Q: A tryptophan on a strand of MraZ, a transcriptional regulator from an unclassified Fibrobacter, lies against a helix of an 88-residue minibinder.

The target is: MNERKRFIGQAKSAIDGKGRCAFPREFRRQLTAEDGTEFVLTLWADGRLRLFVPSEYESFMNELDQWSDRELAEQFRLGLRSSLVELDGQNRILLPKDKIQYAELTNSITFVEYRGKSLELWNTDKYEAKLASQTEEAKALFNKLCFNAGFAGGSNVQK

The starting binder is: GELEVKKEAKKLVKELKEMVKNGASKEEILKQIKKLVKVLQKSENEIASTELIILLFEFAFLFSKDDPDAPAALETVEDALDKLLASN

Predicted structure:
Amino acid sequence: MNERKRFIGQAKSAIDGKGRCAFPREFRRQLTAEDGTEFVLTLWADGRLRLFVPSEYESFMNELDQWSDRELAEQFRLGLRSSLVELDGQNRILLPKDKIQYAELTNSITFVEYRGKSLELWNTDKYEAKLASQTEEAKALFNKLCFNAGFAGGSNVQK
Amino acid sequence: GELEVKKEAKKLVKELKEMVKNGASKEEILKQIKKLVKVLQKSENEIASTELIILLFEFAFLFSKDDPDAPAALETVEDALDKLLASN
């Protein structure tokens, strides 16, 4: 069936007065039957949140189980403050209050593709500010990376 | 004080960066990260220290998998800590 192992794209969603936001249709279309409709929401780096499909969260935890420093691995596991969130009948998730506070969420949230079958969830204003701050230097790096990738794949390779 | 926590954390990040450059073992790197986490847990700023600790954990996770993004993750840790030092 669908073998996609990563989400692609980004999408903004409004947060209502109860702390609910739509799981964007763009990403809902990328879910498989095996991914399900229940996800794991964690704290993540730099004031972001991370949303995992269950199999990705299990893979992440299996890797953590391999760390030789068991105390550090446990600190990481607990520090994520993982919560289960489930799509409701209107394809929304309820954001727990501690996640809203950590990510400084107000009326909008931006979902962004991330490693594996997971998403970063950002305060929308912070996401847009991050994009804006990457003007000339980030554009130059991006253009260089695209040029190198096009060179490696070659423009004379069939499209 | 808070400034001393941030200065010690900066020292430990610099050491971590040198350890990575010099090919330190994964066990040695995890031990250094553990020291960093303990120092950051002394911070009075719970939100900022949590954000930095999670950044350190992302680096540790990538490094333990030999992920090519581990160096960039470590630079992000260093940058985040520098911003906190400058904000005082």
């Amino acid at each position: 069936m669908n073998e996609r192992k990563r989400f692609i794209g980004q999408a903004k969603s409004a947060i209502d007065g109860k702390g609910r936001c739509a799981f964007p249709r763009e990403f809902r279309r990328q879910l498989t039957a095996e991914d399900g409709t229940e996800f794991v929401l964690t704290l993540w780096a730099d004031g972001r949140l991370r949303l995992f499909v269950p199999s990705e969260y299990e893979s992440f935890m299996n890797e953590l189980d391999q760390w030789s420093d068991r105390e550090l691995a446990e600190q990481f596991r607990l520090g994520l403050r993982s919560s289960l969130v489930e799509l409701d009948g209107q394809n929304r998730i309820l954001l727990p209050k501690d996640k809203i506070q950590y990510a400084e969420l107000t009326n909008s949230i931006t979902f962004v593709e991330y490693r594996g079958k997971s998403l970063e969830l950002w305060n929308t204003d912070k996401y847009e500010a991050k994009l804006a701050s990457q003007t000339e230097e980030a554009k130059a790096l991006f253009n260089k990376l695209c040029f190198n990738a096009g060179f490696a794949g070659g423009s004379n390779v069939q499209k | 004080g808070e400034l001393e926590v941030k200065k010690e954390a900066k020292k430990l990040v610099k050491e971590l960066k040198e350890m990575v450059k010099n090919g330190a073992s994964k066990e040695e790197i995890l031990k250094q990260i553990k020291k960093l986490v303990k120092v950051l847990q002394k911070s009075e700023n719970e939100i900022a220290s949590t954000e930095l600790i999670i950044l350190l954990f992302e680096f540790a996770f990538l490094f333990s998998k030999d992920d090519p993004d581990a160096p960039a993750a470590l630079e992000t840790v260093e940058d985040a800590l520098d911003k906190l030092l400058a904000s005082n």

How are substitutions in this binder judged?

A: Each round compares a variant with the parent sequence, meaning the best design so far. All structures and all shifts in binding are computed, and none has been checked by experiment.

Q: What does K34→R do, in the binder's helix 2?

A: It is level by the score, so K34 stays. Both side chains form salt bridges with target D69 and E71, and arginine's added contact with E71 brings no evident benefit.

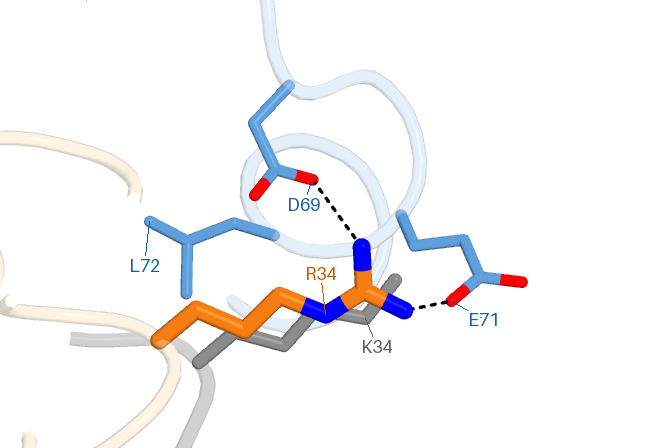
K34→R, with the old side chain gray, the new one orange, and target D69, E71 and L72 blue. Here and below, any dashes link polar atoms that lie close in one sampled model; the description keeps to bonds found in a majority of the models.

Q: And F57→V, in helix 3?

A: The variant is predicted to bind more weakly and is dropped. F57 rests against target L72, Q75 and F76. Valine may be too short to reach them, though the variant cannot be placed reliably.

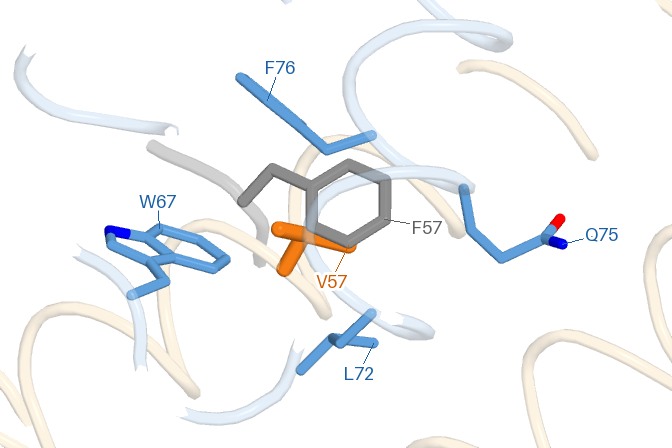
F57→V beside target L72, Q75 and F76.

Q: What about L30→V, in helix 2?

A: That is computed to be unfavorable, so L30 remains. Leucine touches target W67, D69 and L72. Shortening it plausibly loosens this patch, but the new contacts are uncertain.

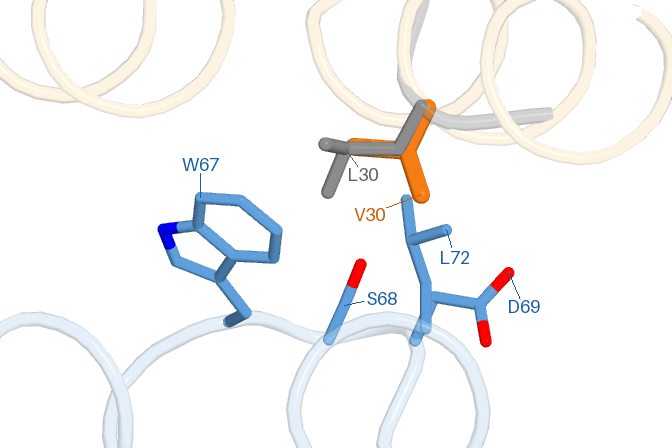
L30→V, overlaid on the earlier pose, near target W67, D69 and L72.

Q: How does E51→A fare, in helix 3?

A: It is superior by the score and becomes the parent sequence. E51 holds a negative charge close to target D46, while alanine keeps the contact and presumably relieves the repulsion. Binder D67 also gains a salt bridge with target R115.

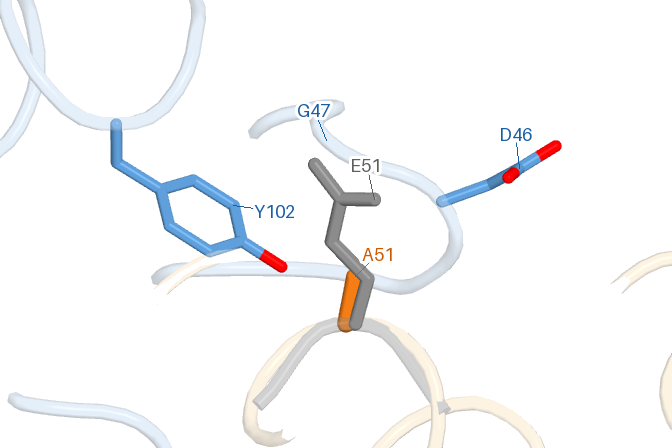
E51→A beside target D46, G47 and Y102.

Q: What follows from I54→M, a turn further along?

A: The modelled interaction gets much stronger, and M54 is carried forward. Isoleucine meets target L43, W44 and A45. Methionine gives up A45 but also reaches target F76, G79 and L80, suggesting that its long, flexible chain better fills the hydrophobic space between strand and helix. Binder E58 adds a hydrogen bond to target W44, though it also nears the like-charged E120.

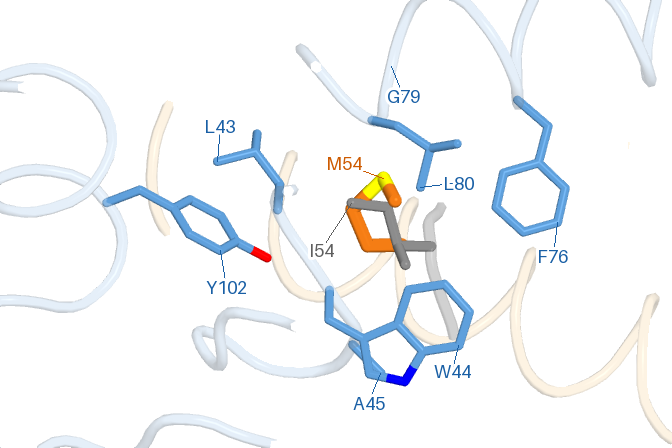
I54→M among target L43, W44, F76, G79 and L80.

Q: And S64→I, late in helix 3?

A: Predicted binding is essentially unchanged, and S64 stays. Serine only grazes target W67, and isoleucine's fuller contact with that ring earns no advantage.

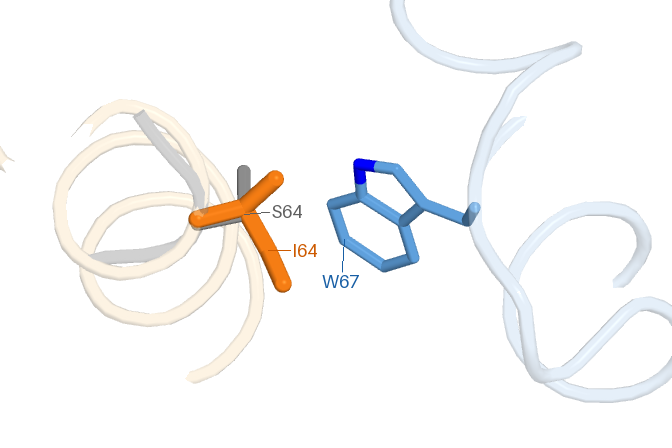
S64→I beside target W67.

Q: What happens with E58→P, in the middle of that helix?

A: It is far inferior by the score and is discarded. E58 hydrogen-bonds to target W44 and Y114 and pairs with target R48. Proline cannot make those bonds and probably distorts the helix too, but no dependable pose emerges to separate these effects.

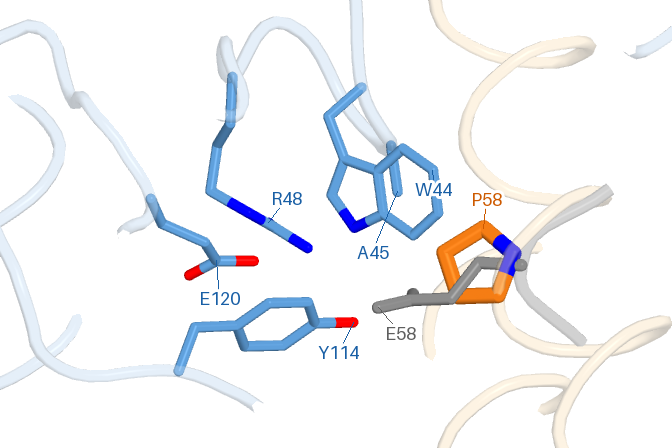
E58→P, overlaid on the earlier pose, near target W44, R48 and Y114.

Q: What about A51→T?

A: This variant is predicted to bind much more weakly, so A51 is kept. Alanine nestles against target D46 and Y102, with a backbone-to-backbone hydrogen bond to D46. Threonine still touches D46 but loses that bond and Y102, while binder M54 loses target G79 and L80. The branched side chain seems to crowd a close approach.

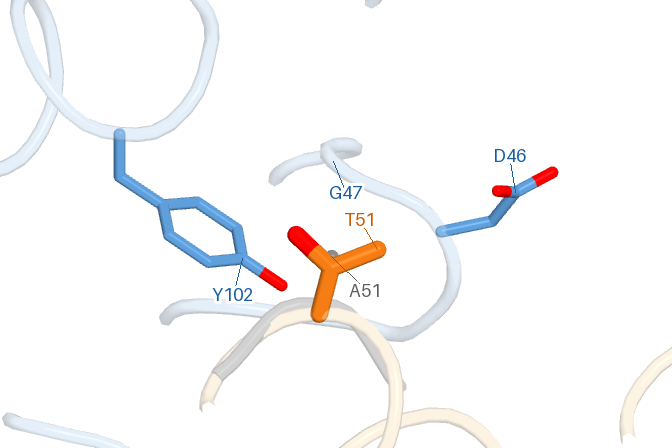
A51→T beside target D46, G47 and Y102.

Q: And L55→S, also in helix 3?

A: It is computed to be favorable and joins the parent sequence. Leucine leans on target A45, whereas serine hydrogen-bonds to the backbone of target D46, so a small polar group may suit this loop better. Binder F61, S64 and T76 gain contacts with target L64, W67 and D46 respectively, while helix 2 sheds some of its own.

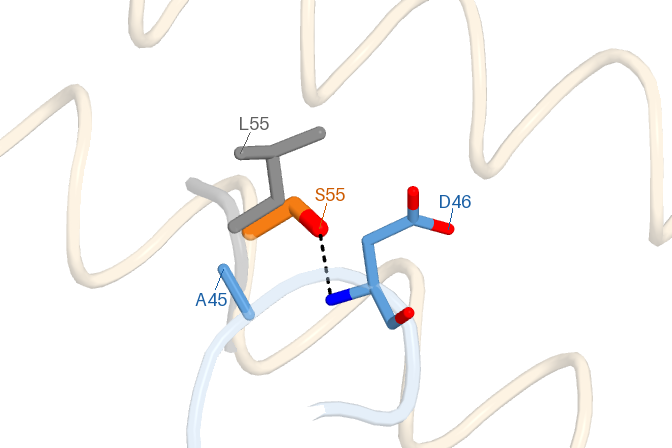
L55→S beside target A45 and D46.

Q: How does F61→M compare, further along the helix?

A: The two are comparable by the score, and F61 stays. The ring lies among target F60, E63, L64, W67 and F76, while methionine meets just W44 and F60. The contacts do not explain why this costs so little.

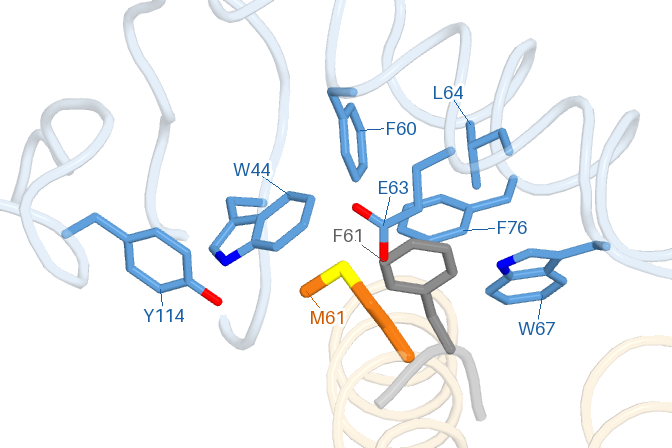
F61→M among target W44, F60, L64, W67 and F76.

Q: What does T50→D do, earlier in helix 3?

A: It is computed to be neutral and is not adopted. Aspartate keeps threonine's contact with target Y102 and adds a salt bridge to target R81. Losses elsewhere, including binder S64's hydrogen bond to target W67, may offset that.

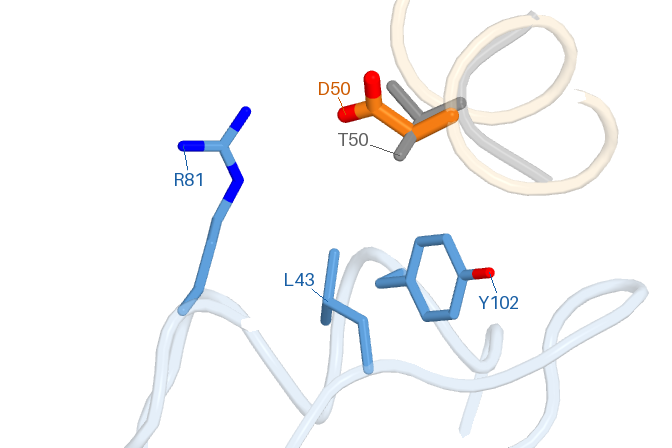
T50→D near target L43, R81 and Y102.

Q: And T50→S?

A: The modelled interaction holds steady, so T50 remains. Serine also touches target Y102, which suggests that threonine's methyl group is dispensable.

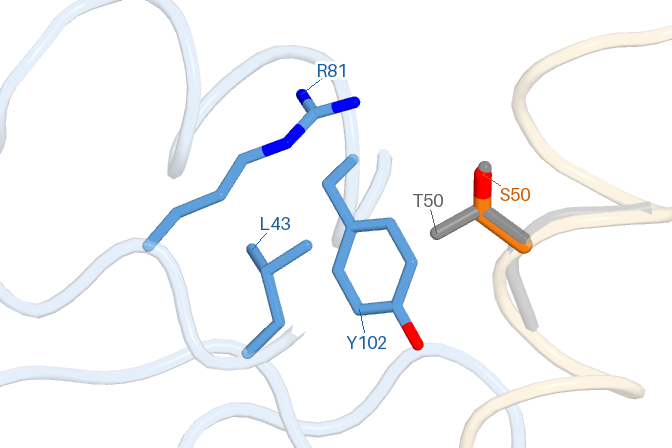
T50→S near target L43, R81 and Y102.

Q: What comes of F57→L?

A: It ties by the score, leaving the parent sequence as it is. Leucine loses target L72 but still reaches Q75 and F76, so an aromatic ring appears optional.

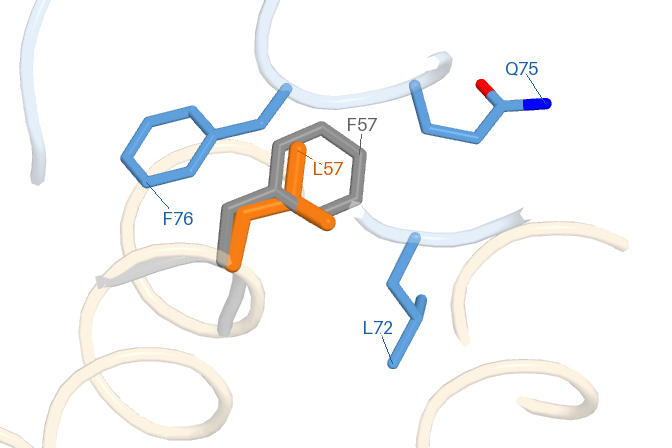
F57→L beside target L72, Q75 and F76.

Q: And F57→W?

A: It is predicted to bind about as tightly and is not kept. The larger ring retains target Q75 and F76 and trades L72 for G79, apparently an even exchange.

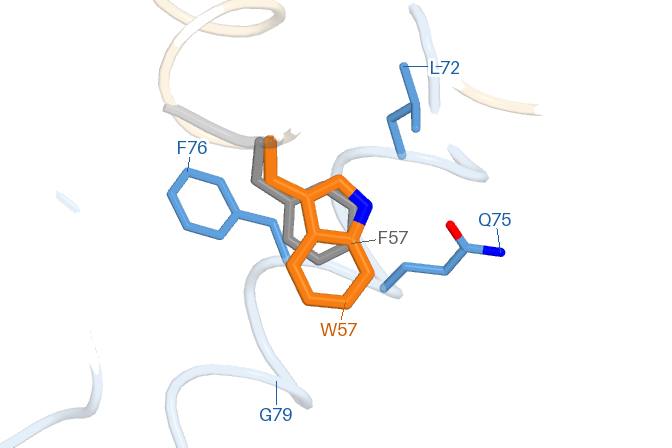
F57→W beside target L72, Q75, F76 and G79.

Q: What about F57→Y?

A: The computed effect is negligible, and F57 stays. Tyrosine preserves the contacts with target L72, Q75 and F76 and hydrogen-bonds to Q75. That bond may merely replace one to water.

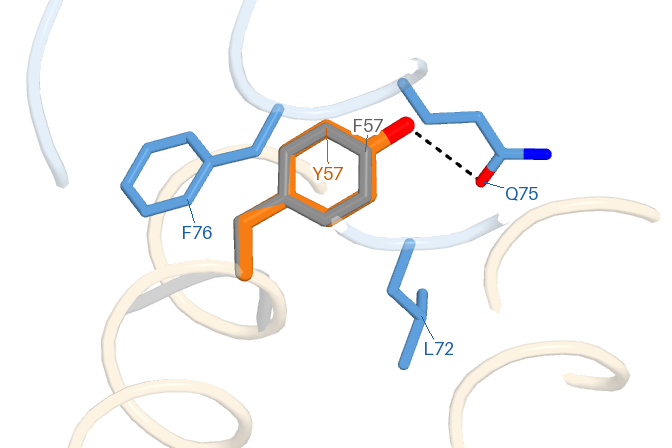
F57→Y beside target L72, Q75 and F76.

Q: How does A51→N fare?

A: The modelled interaction gets weaker, so alanine is retained. Asparagine hydrogen-bonds to target Y102 and the backbone of target D46 and G47, but alanine's bond between backbones disappears. Binder S55 also loses its bond to target D46, and binder M54 loses target F76. The extra bulk seems to cost more than the new bonds repay.

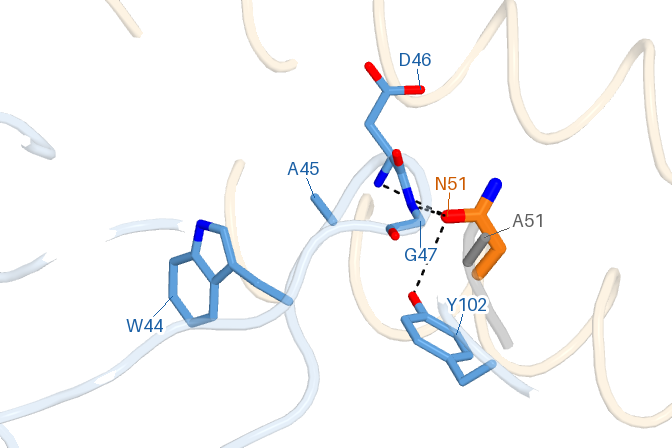
A51→N beside target D46, G47 and Y102.

Q: And V37→L, in helix 2?

A: It is about equal by the score, and V37 stays. Valine only skims target Q75, and leucine only skims L72 and Q75, so the position looks peripheral.

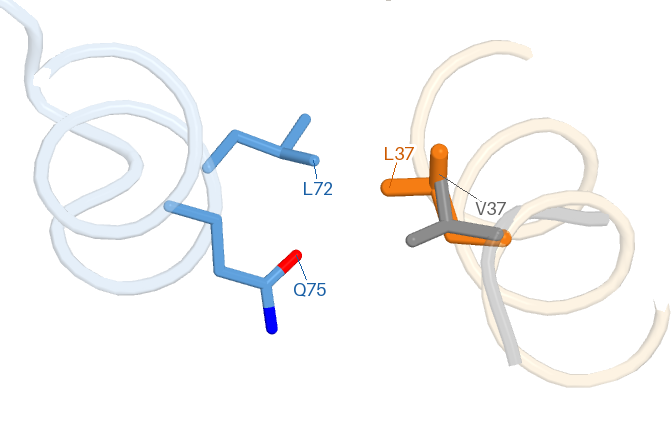
V37→L near target L72 and Q75.

Q: What does D67→Q do, in the loop after helix 3?

A: Predicted binding hardly moves, and D67 remains. Its salt bridge with target R115 becomes a hydrogen bond, which seems to serve about as well.

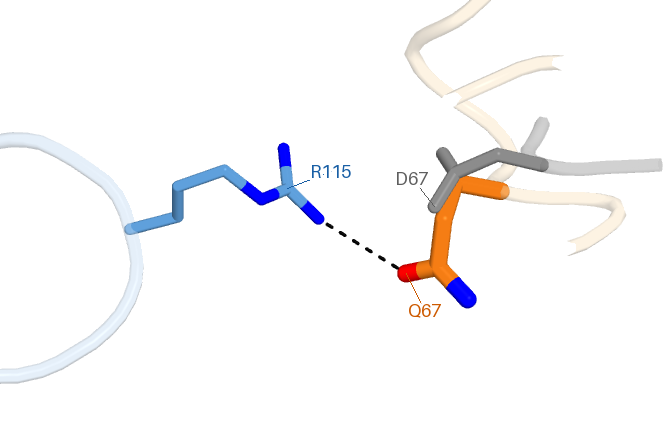
D67→Q beside target R115.

Q: Which design ranks highest overall?

A: The one carrying E51→A/I54→M/L55→S. It is far superior to the start by the score, and its interface is predicted with confidence.

Its sequence is: GELEVKKEAKKLVKELKEMVKNGASKEEILKQIKKLVKVLQKSENEIASTALIMSLFEFAFLFSKDDPDAPAALETVEDALDKLLASN

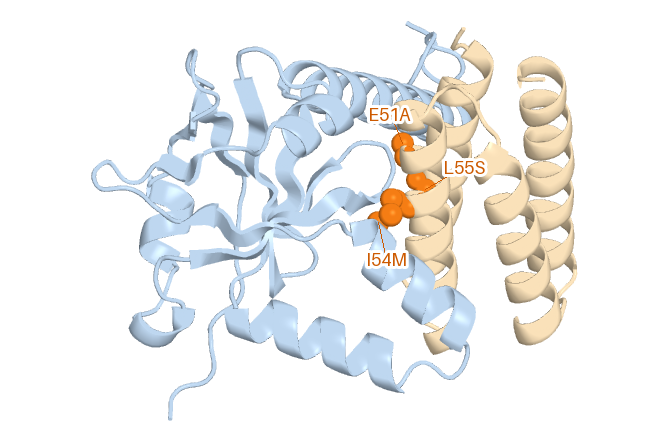
The whole final complex, with the target pale blue, the binder pale orange and the side chains of E51→A/I54→M/L55→S as orange spheres.

Q: What does this target want from a binder?

A: The predictions favor an interface carried by binder helix 3. They prefer methionine at 54, reaching from target L43 and W44 across to F76, G79 and L80. Beside target D46 they favor small residues: alanine at 51, where the backbones meet, and serine at 55 for its hydrogen bond. Position 57 suits leucine or an aromatic ring against target Q75 and F76, and E58 supplies hydrogen bonds to target W44 and Y114, although proline is its only comparison.

Around this core, binder L30 covers target L72, phenylalanine or methionine at 61 meets target F60, and lysine or arginine at 34 pairs with target D69 and E71. Binder positions 37, 50, 64 and 67 tolerate the substitutions tried. The predictions disfavor acidic, branched or larger side chains at 51, shortening to valine at 30 or 57, and proline at 58.